A binder to this site on a GIY-YIG nuclease family protein from the Patescibacteria group faced a mixed surface. Along a helix and its neighboring strands and loops, hydrophobic side chains lay among polar and acidic ones, and covering the former risked cutting the latter off from water.

Target sequence: MYFVYLLQSEKDHQYYIGQTQDLSIRLEQHNAGTVRSTRHRTPFRLVGHETHPTRAEARWREYTLKRSAHQRKKFIEKLTHIPG

Starting antibody Fv: VH: QVQLQQPGAELVKPGASVKVSCKASGYTVTVYFLYWVKQRPGQGLEWIGRIFSPTGQINYNQKFKGKATLTVDKSSSTAYMQLSSLTSEDSAVYYCAIDILQRKQSLDYWGQGTSVTVSS VL: DIVMTQSQKFMSTSVGDRVSVTCKASQNINNGLAWYQQKPGQSPKALIYSASNRYSGVPDRFTGSGSGTDFTLTISNVQSEDLAEYFCQQYSSRPFTFGAGTKLELK

All structures were modelled, and the effects on binding were estimated from them without experimental testing. Numbering is sequential along each chain; binder residues are labelled VH or VL, and all others belong to the target.

Trial 1 combined VH Thr55Ser, VL Asn31Lys and VL Arg94Tyr. The threonine had rested against Phe3 and Leu23, the asparagine had no steady partner, and the arginine had touched Ile25 and formed a salt bridge with Glu28. The set was predicted to be damaging, so the starting antibody remained the working design. The variant could not be placed reliably. Losing a methyl group or a charge pair may have mattered, but the effects were inseparable.

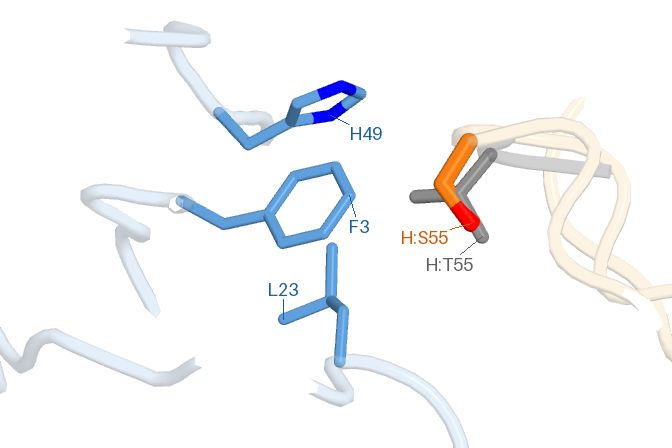
VH Thr55Ser, with the old side chain in gray, the new one in orange, and target Phe3, Leu23 and His49 in blue. These views use one predicted model apiece and draw its polar contacts as dashes; the discussion ignores those that don't recur across predictions.

Trial 2 paired VH Ser106Gln in CDR-H3 with VL Gly32Leu in CDR-L1, enlarging two residues that had made no consistent contact with the target. The modelled interaction got weaker, and the pair was dropped. No dependable binding geometry emerged to explain why.

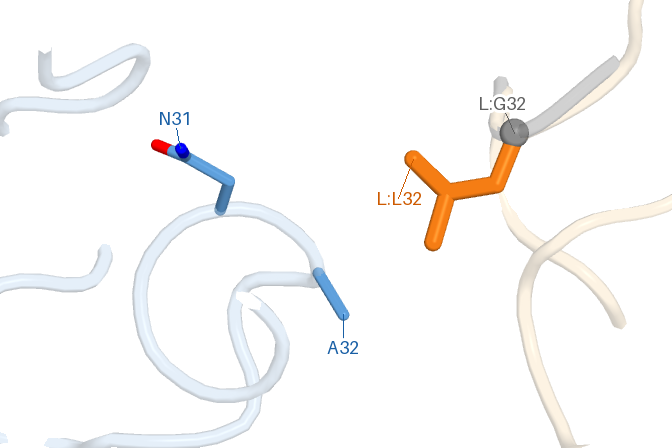
VL Gly32Leu, laid onto the earlier design's pose, near target Asn31 and Ala32.

In trial 3, VH Phe52Trp enlarged a CDR-H2 ring that had nestled among Leu23, Ser24, Leu27 and Leu46. It was computed to be strongly unfavorable, and phenylalanine stayed. The binding mode became uncertain, perhaps because the larger indole fitted this mostly hydrophobic patch poorly.

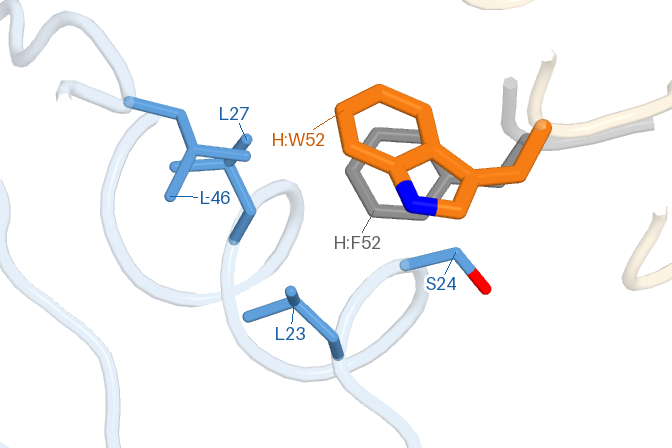
VH Phe52Trp among target Leu23, Ser24, Leu27 and Leu46.

Trial 4 joined VH Gln57Asn to VL Gly32Leu. The glycine had no regular partner, whereas the CDR-H2 glutamine had touched Phe3 and Asp22 and hydrogen-bonded to the backbone of Gln21 and Leu23. The pair was predicted to destabilize the complex and was discarded. The model gave no trustworthy arrangement. Asparagine, one methylene shorter, might have fallen short of the backbone, although its effect was not isolated.

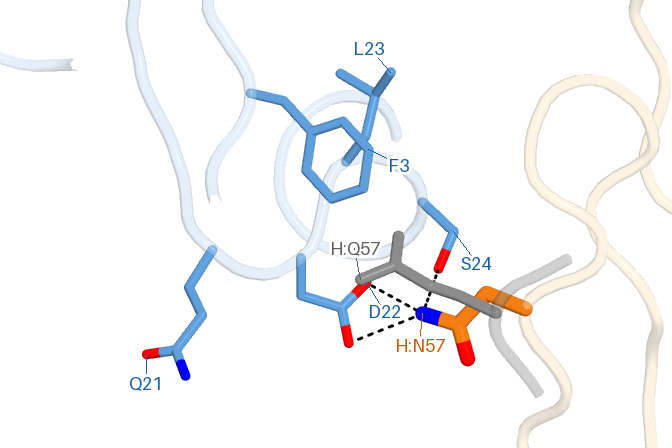
VH Gln57Asn beside target Phe3 and the stretch from Gln21 to Ser24.

Trial 5 made VH Leu101Arg in CDR-H3, where leucine had only grazed Phe44. The substitution was predicted to be advantageous and entered the working design. Arginine found no lasting partner, so direct contacts did not explain the gain; longer-range attraction to the site's acidic residues was one possibility.

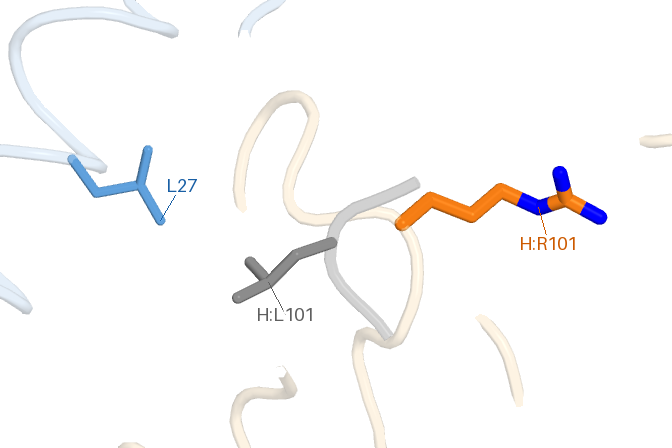
VH Leu101Arg near target Leu27.

Trial 6 combined VH Pro54Ala with VL Arg94Glu. The proline had leaned on Leu46, while the CDR-L3 arginine had contacted Ile25 and paired with Glu28. The modelled interaction got much weaker, and neither was kept. No reliable complex was obtained. Placing an acid near Glu28 and loosening CDR-H2 by removing its proline were both plausible causes.

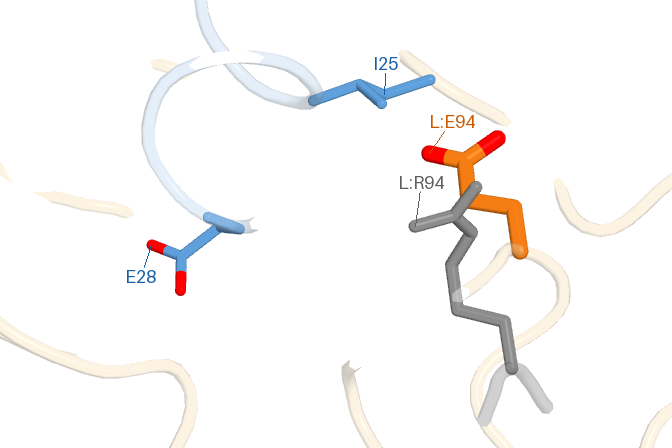
VL Arg94Glu beside target Ile25 and Glu28.

Trial 7 introduced VH Phe33Asn and VL Gly32Leu. The CDR-H1 phenylalanine had covered Ser24, and the glycine still lacked a steady contact. Computed to be favorable, both were carried forward. The asparagine hydrogen-bonded to Ser24, and the leucine brushed Glu28, Gln29 and Ala32.

The antibody also shifted. VH Arg50 left Glu28 for a salt bridge with Asp22 and a hydrogen bond to Ser24. VH Phe52 lost Leu27, VH Gln57 lost Asp22, and VH Asp99 came near the like-charged Glu28. Giving the Ser24 hydroxyl polar partners may have outweighed those costs, though neither substitution could be credited alone.

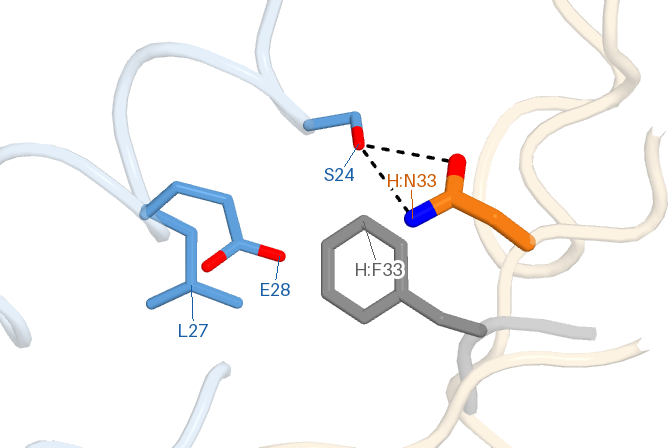
VH Phe33Asn with target Ser24, Leu27 and Glu28.

In trial 8, VL Phe96Gly removed a CDR-L3 ring that had lain against Ile25. This was predicted to be damaging, and the ring was retained. Glycine made no persistent contact, and Ser24 exchanged its hydrogen bond with VH Arg50 for one with VL Arg94. The likely cost was lost hydrophobic cover for Ile25.

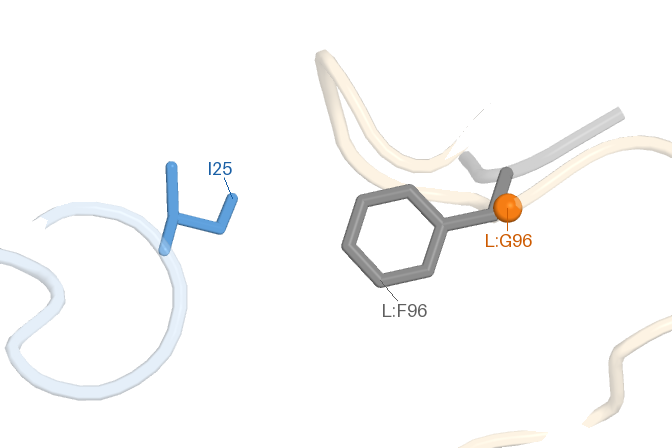
VL Phe96Gly next to target Ile25.

Trial 9 tested VH Ser106Gln alone, at a serine with no stable target contact. The modelled interaction got stronger, and glutamine joined the working design. It made no steady contact either, leaving the gain unexplained. The working design now held both substitutions from trial 2, suggesting that their effect depended on the surrounding sequence.

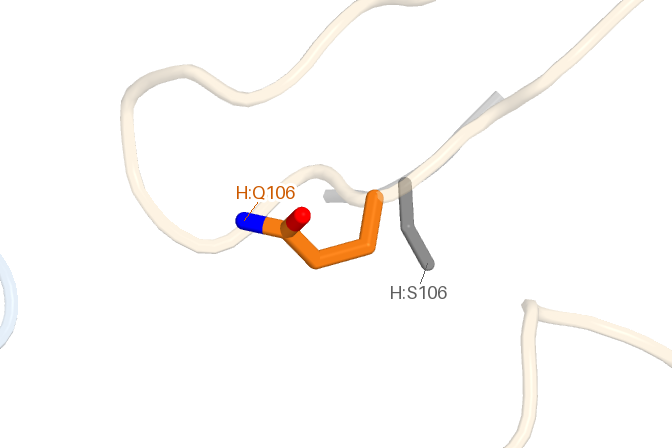
VH Ser106Gln, with no target residue close enough to be drawn.

Trial 10 made VH Thr55Leu, where threonine had fitted against Phe3, Leu23 and His49. It was predicted to destabilize the complex severely and was rejected. The antibody no longer settled convincingly on the target. A small, beta-branched side chain probably suited this space better than a bulkier, more hydrophobic one.

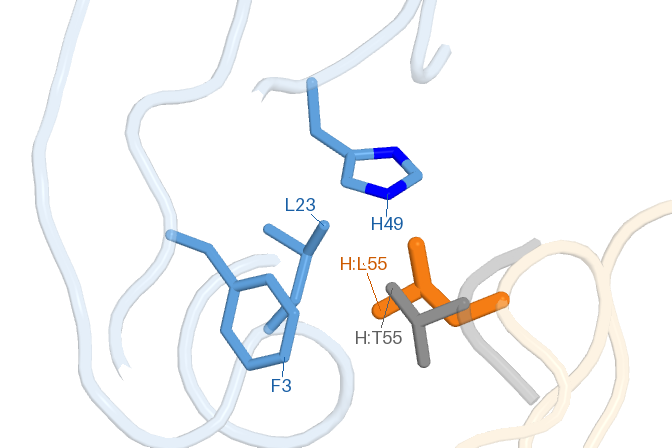
VH Thr55Leu with target Phe3, Leu23 and His49.

In trial 11, VL Pro95Val replaced a CDR-L3 proline that had not steadily engaged the target. The result was computed to be unfavorable, so proline stayed. Valine also lacked a partner, although neighboring VL Arg94 gained contact with Asp22. The contacts offered no clear cause; proline may have helped shape the loop.

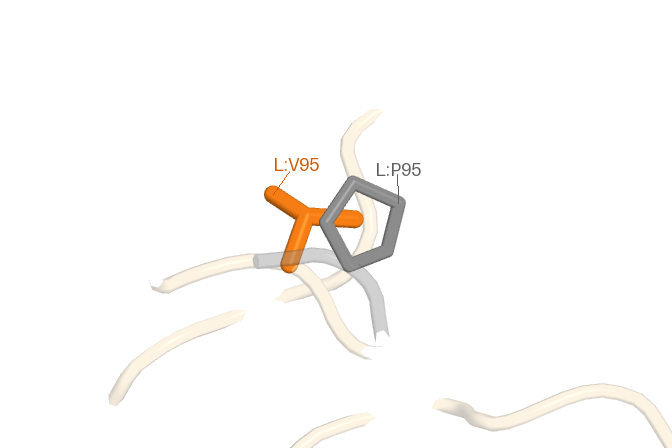
VL Pro95Val, with no target residue within drawing distance.

Trial 12 tried VH Arg101Tyr. By then the arginine lay against Glu28 and formed a salt bridge with it. The substitution was predicted to be highly damaging and was dropped. Tyrosine instead hydrogen-bonded to Glu10 and touched Pro43, while VL Ser50 reached Ala32 and VH Arg103 was no longer near the like-charged Arg45. These changes apparently could not compensate for depriving Glu28 of its positive partner.

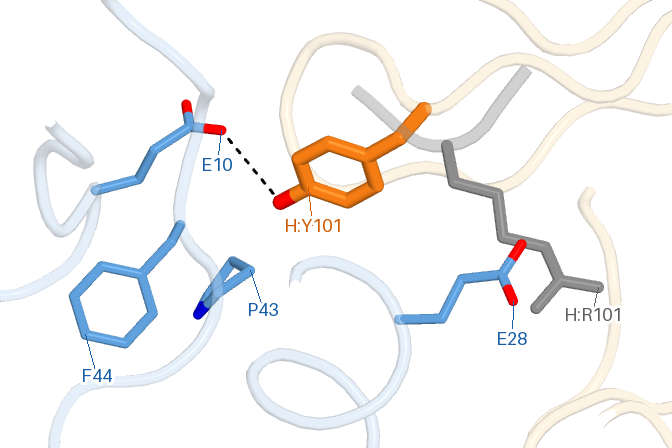
VH Arg101Tyr with target Glu10, Glu28, Pro43 and Phe44.

In trial 13, VH Arg50Asn replaced the CDR-H2 arginine that had paired with Asp22 and hydrogen-bonded to Ser24. The modelled interaction weakened, and arginine was kept. Asparagine held neither partner, and VH Asn33 also lost its bond to Ser24, although VL Arg94 gained one. Arginine's length and charge seemed to support this polar network.

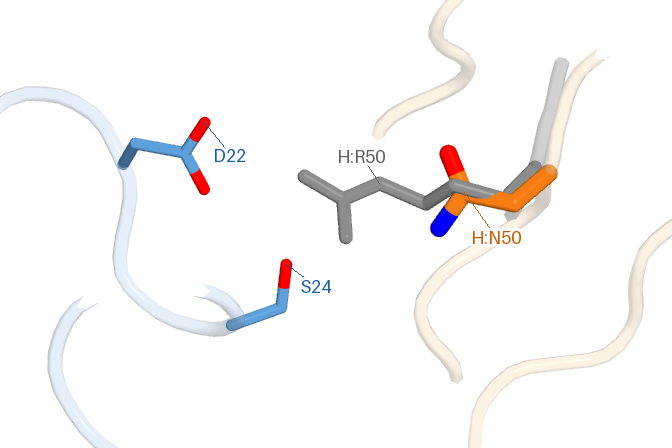
VH Arg50Asn near target Asp22 and Ser24.

Trial 14 combined VH Asn59Ile, VH Arg101Leu and VL Tyr91Arg. The asparagine had skimmed Asp22, the arginine had supplied the salt bridge to Glu28, and the CDR-L3 tyrosine had rested against that same glutamate. Together they were predicted to stabilize the complex, and all three substitutions were adopted.

VL Arg91 took over the Glu28 salt bridge, VH Leu101 settled against Leu27, and VH Ile59 touched Asp22 only lightly. VL Ser50 gained contact with Ala32, and VH Asp99 no longer sat close to Glu28. Supplying the positive charge from VL plausibly freed VH position 101 for hydrophobic contact, but the individual contributions were not separated.

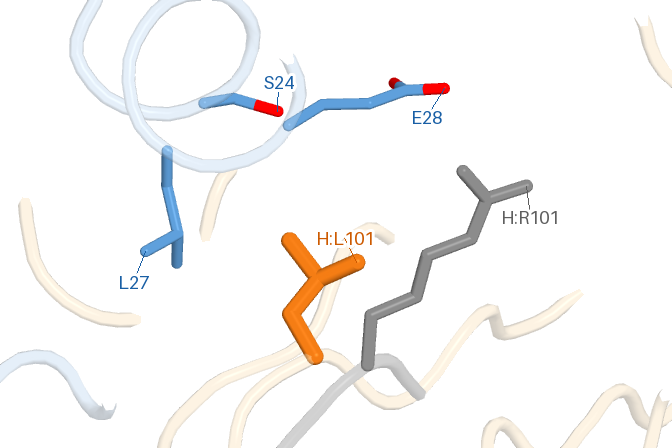
VH Arg101Leu beside target Ser24, Leu27 and Glu28.

Trial 15 paired VH Phe52Trp with VL Arg94Glu. The phenylalanine had contacted Leu23, Ser24 and Leu46, and the arginine had touched Ile25 while forming a salt bridge with Asp22. The pair was computed to be unfavorable, leaving the working design unchanged. Tryptophan traded Leu46 for Leu27, and glutamate kept Ile25 but faced the negative charge of Asp22. VH Arg50 lost its bond to Ser24, VH Thr55 lost Leu23, and VH Gln57 lost Phe3. Charge repulsion and a disturbed CDR-H2 may both have contributed.

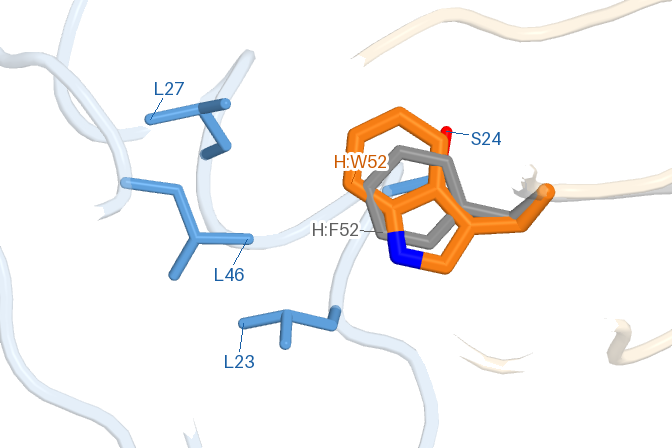
VH Phe52Trp with target Leu23, Ser24, Leu27 and Leu46.

The best design overall came from trial 14 and was predicted to bind far better than the start. It carried VH Phe33Asn, VH Asn59Ile, VH Ser106Gln, VL Gly32Leu and VL Tyr91Arg, with VH position 101 back at leucine. In its confidently modelled interface, VL Leu32 also contacted Thr34, and VL Asn31 hydrogen-bonded to the backbone of Ala32.

Final sequence: VH: QVQLQQPGAELVKPGASVKVSCKASGYTVTVYNLYWVKQRPGQGLEWIGRIFSPTGQIIYNQKFKGKATLTVDKSSSTAYMQLSSLTSEDSAVYYCAIDILQRKQQLDYWGQGTSVTVSS VL: DIVMTQSQKFMSTSVGDRVSVTCKASQNINNLLAWYQQKPGQSPKALIYSASNRYSGVPDRFTGSGSGTDFTLTISNVQSEDLAEYFCQQRSSRPFTFGAGTKLELK

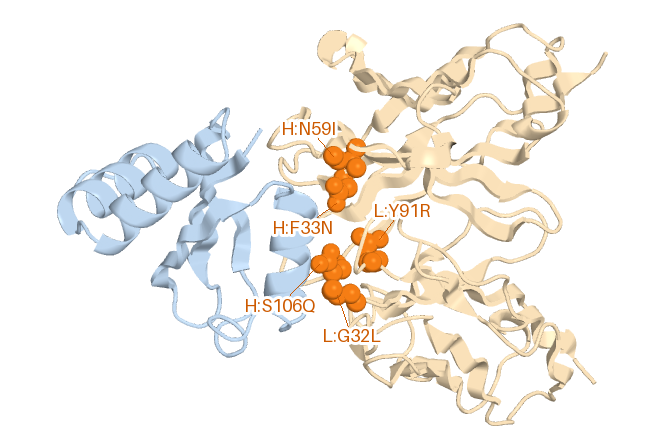
The whole final complex, with the target in pale blue, the binder in pale orange, and side chains that differ from the start as orange spheres.

The predictions favored positive partners for both target acids: VL Arg91 for Glu28, and VH Arg50 and VL Arg94 for Asp22. Glu28 accepted arginine from different loops, so having a partner seemed to matter more than its source. Ser24 suited hydrogen bonds from VH Asn33 and VH Arg50, while the long amide of VH Gln57 reached the Gln21 backbone. The hydrophobic surface favored a close fit, with VH Phe52, VH Pro54 and VH Thr55 over Phe3, Leu23 and Leu46, VH Leu101 on Leu27, and VL Phe96 on Ile25.

Single substitutions argued against extra bulk at VH positions 52 and 55, removing VH Arg50, VL Pro95 or VL Phe96, and leaving Glu28 without a counter-charge. An acid at VL position 94 also looked best avoided, although that prediction rested only on combined substitutions.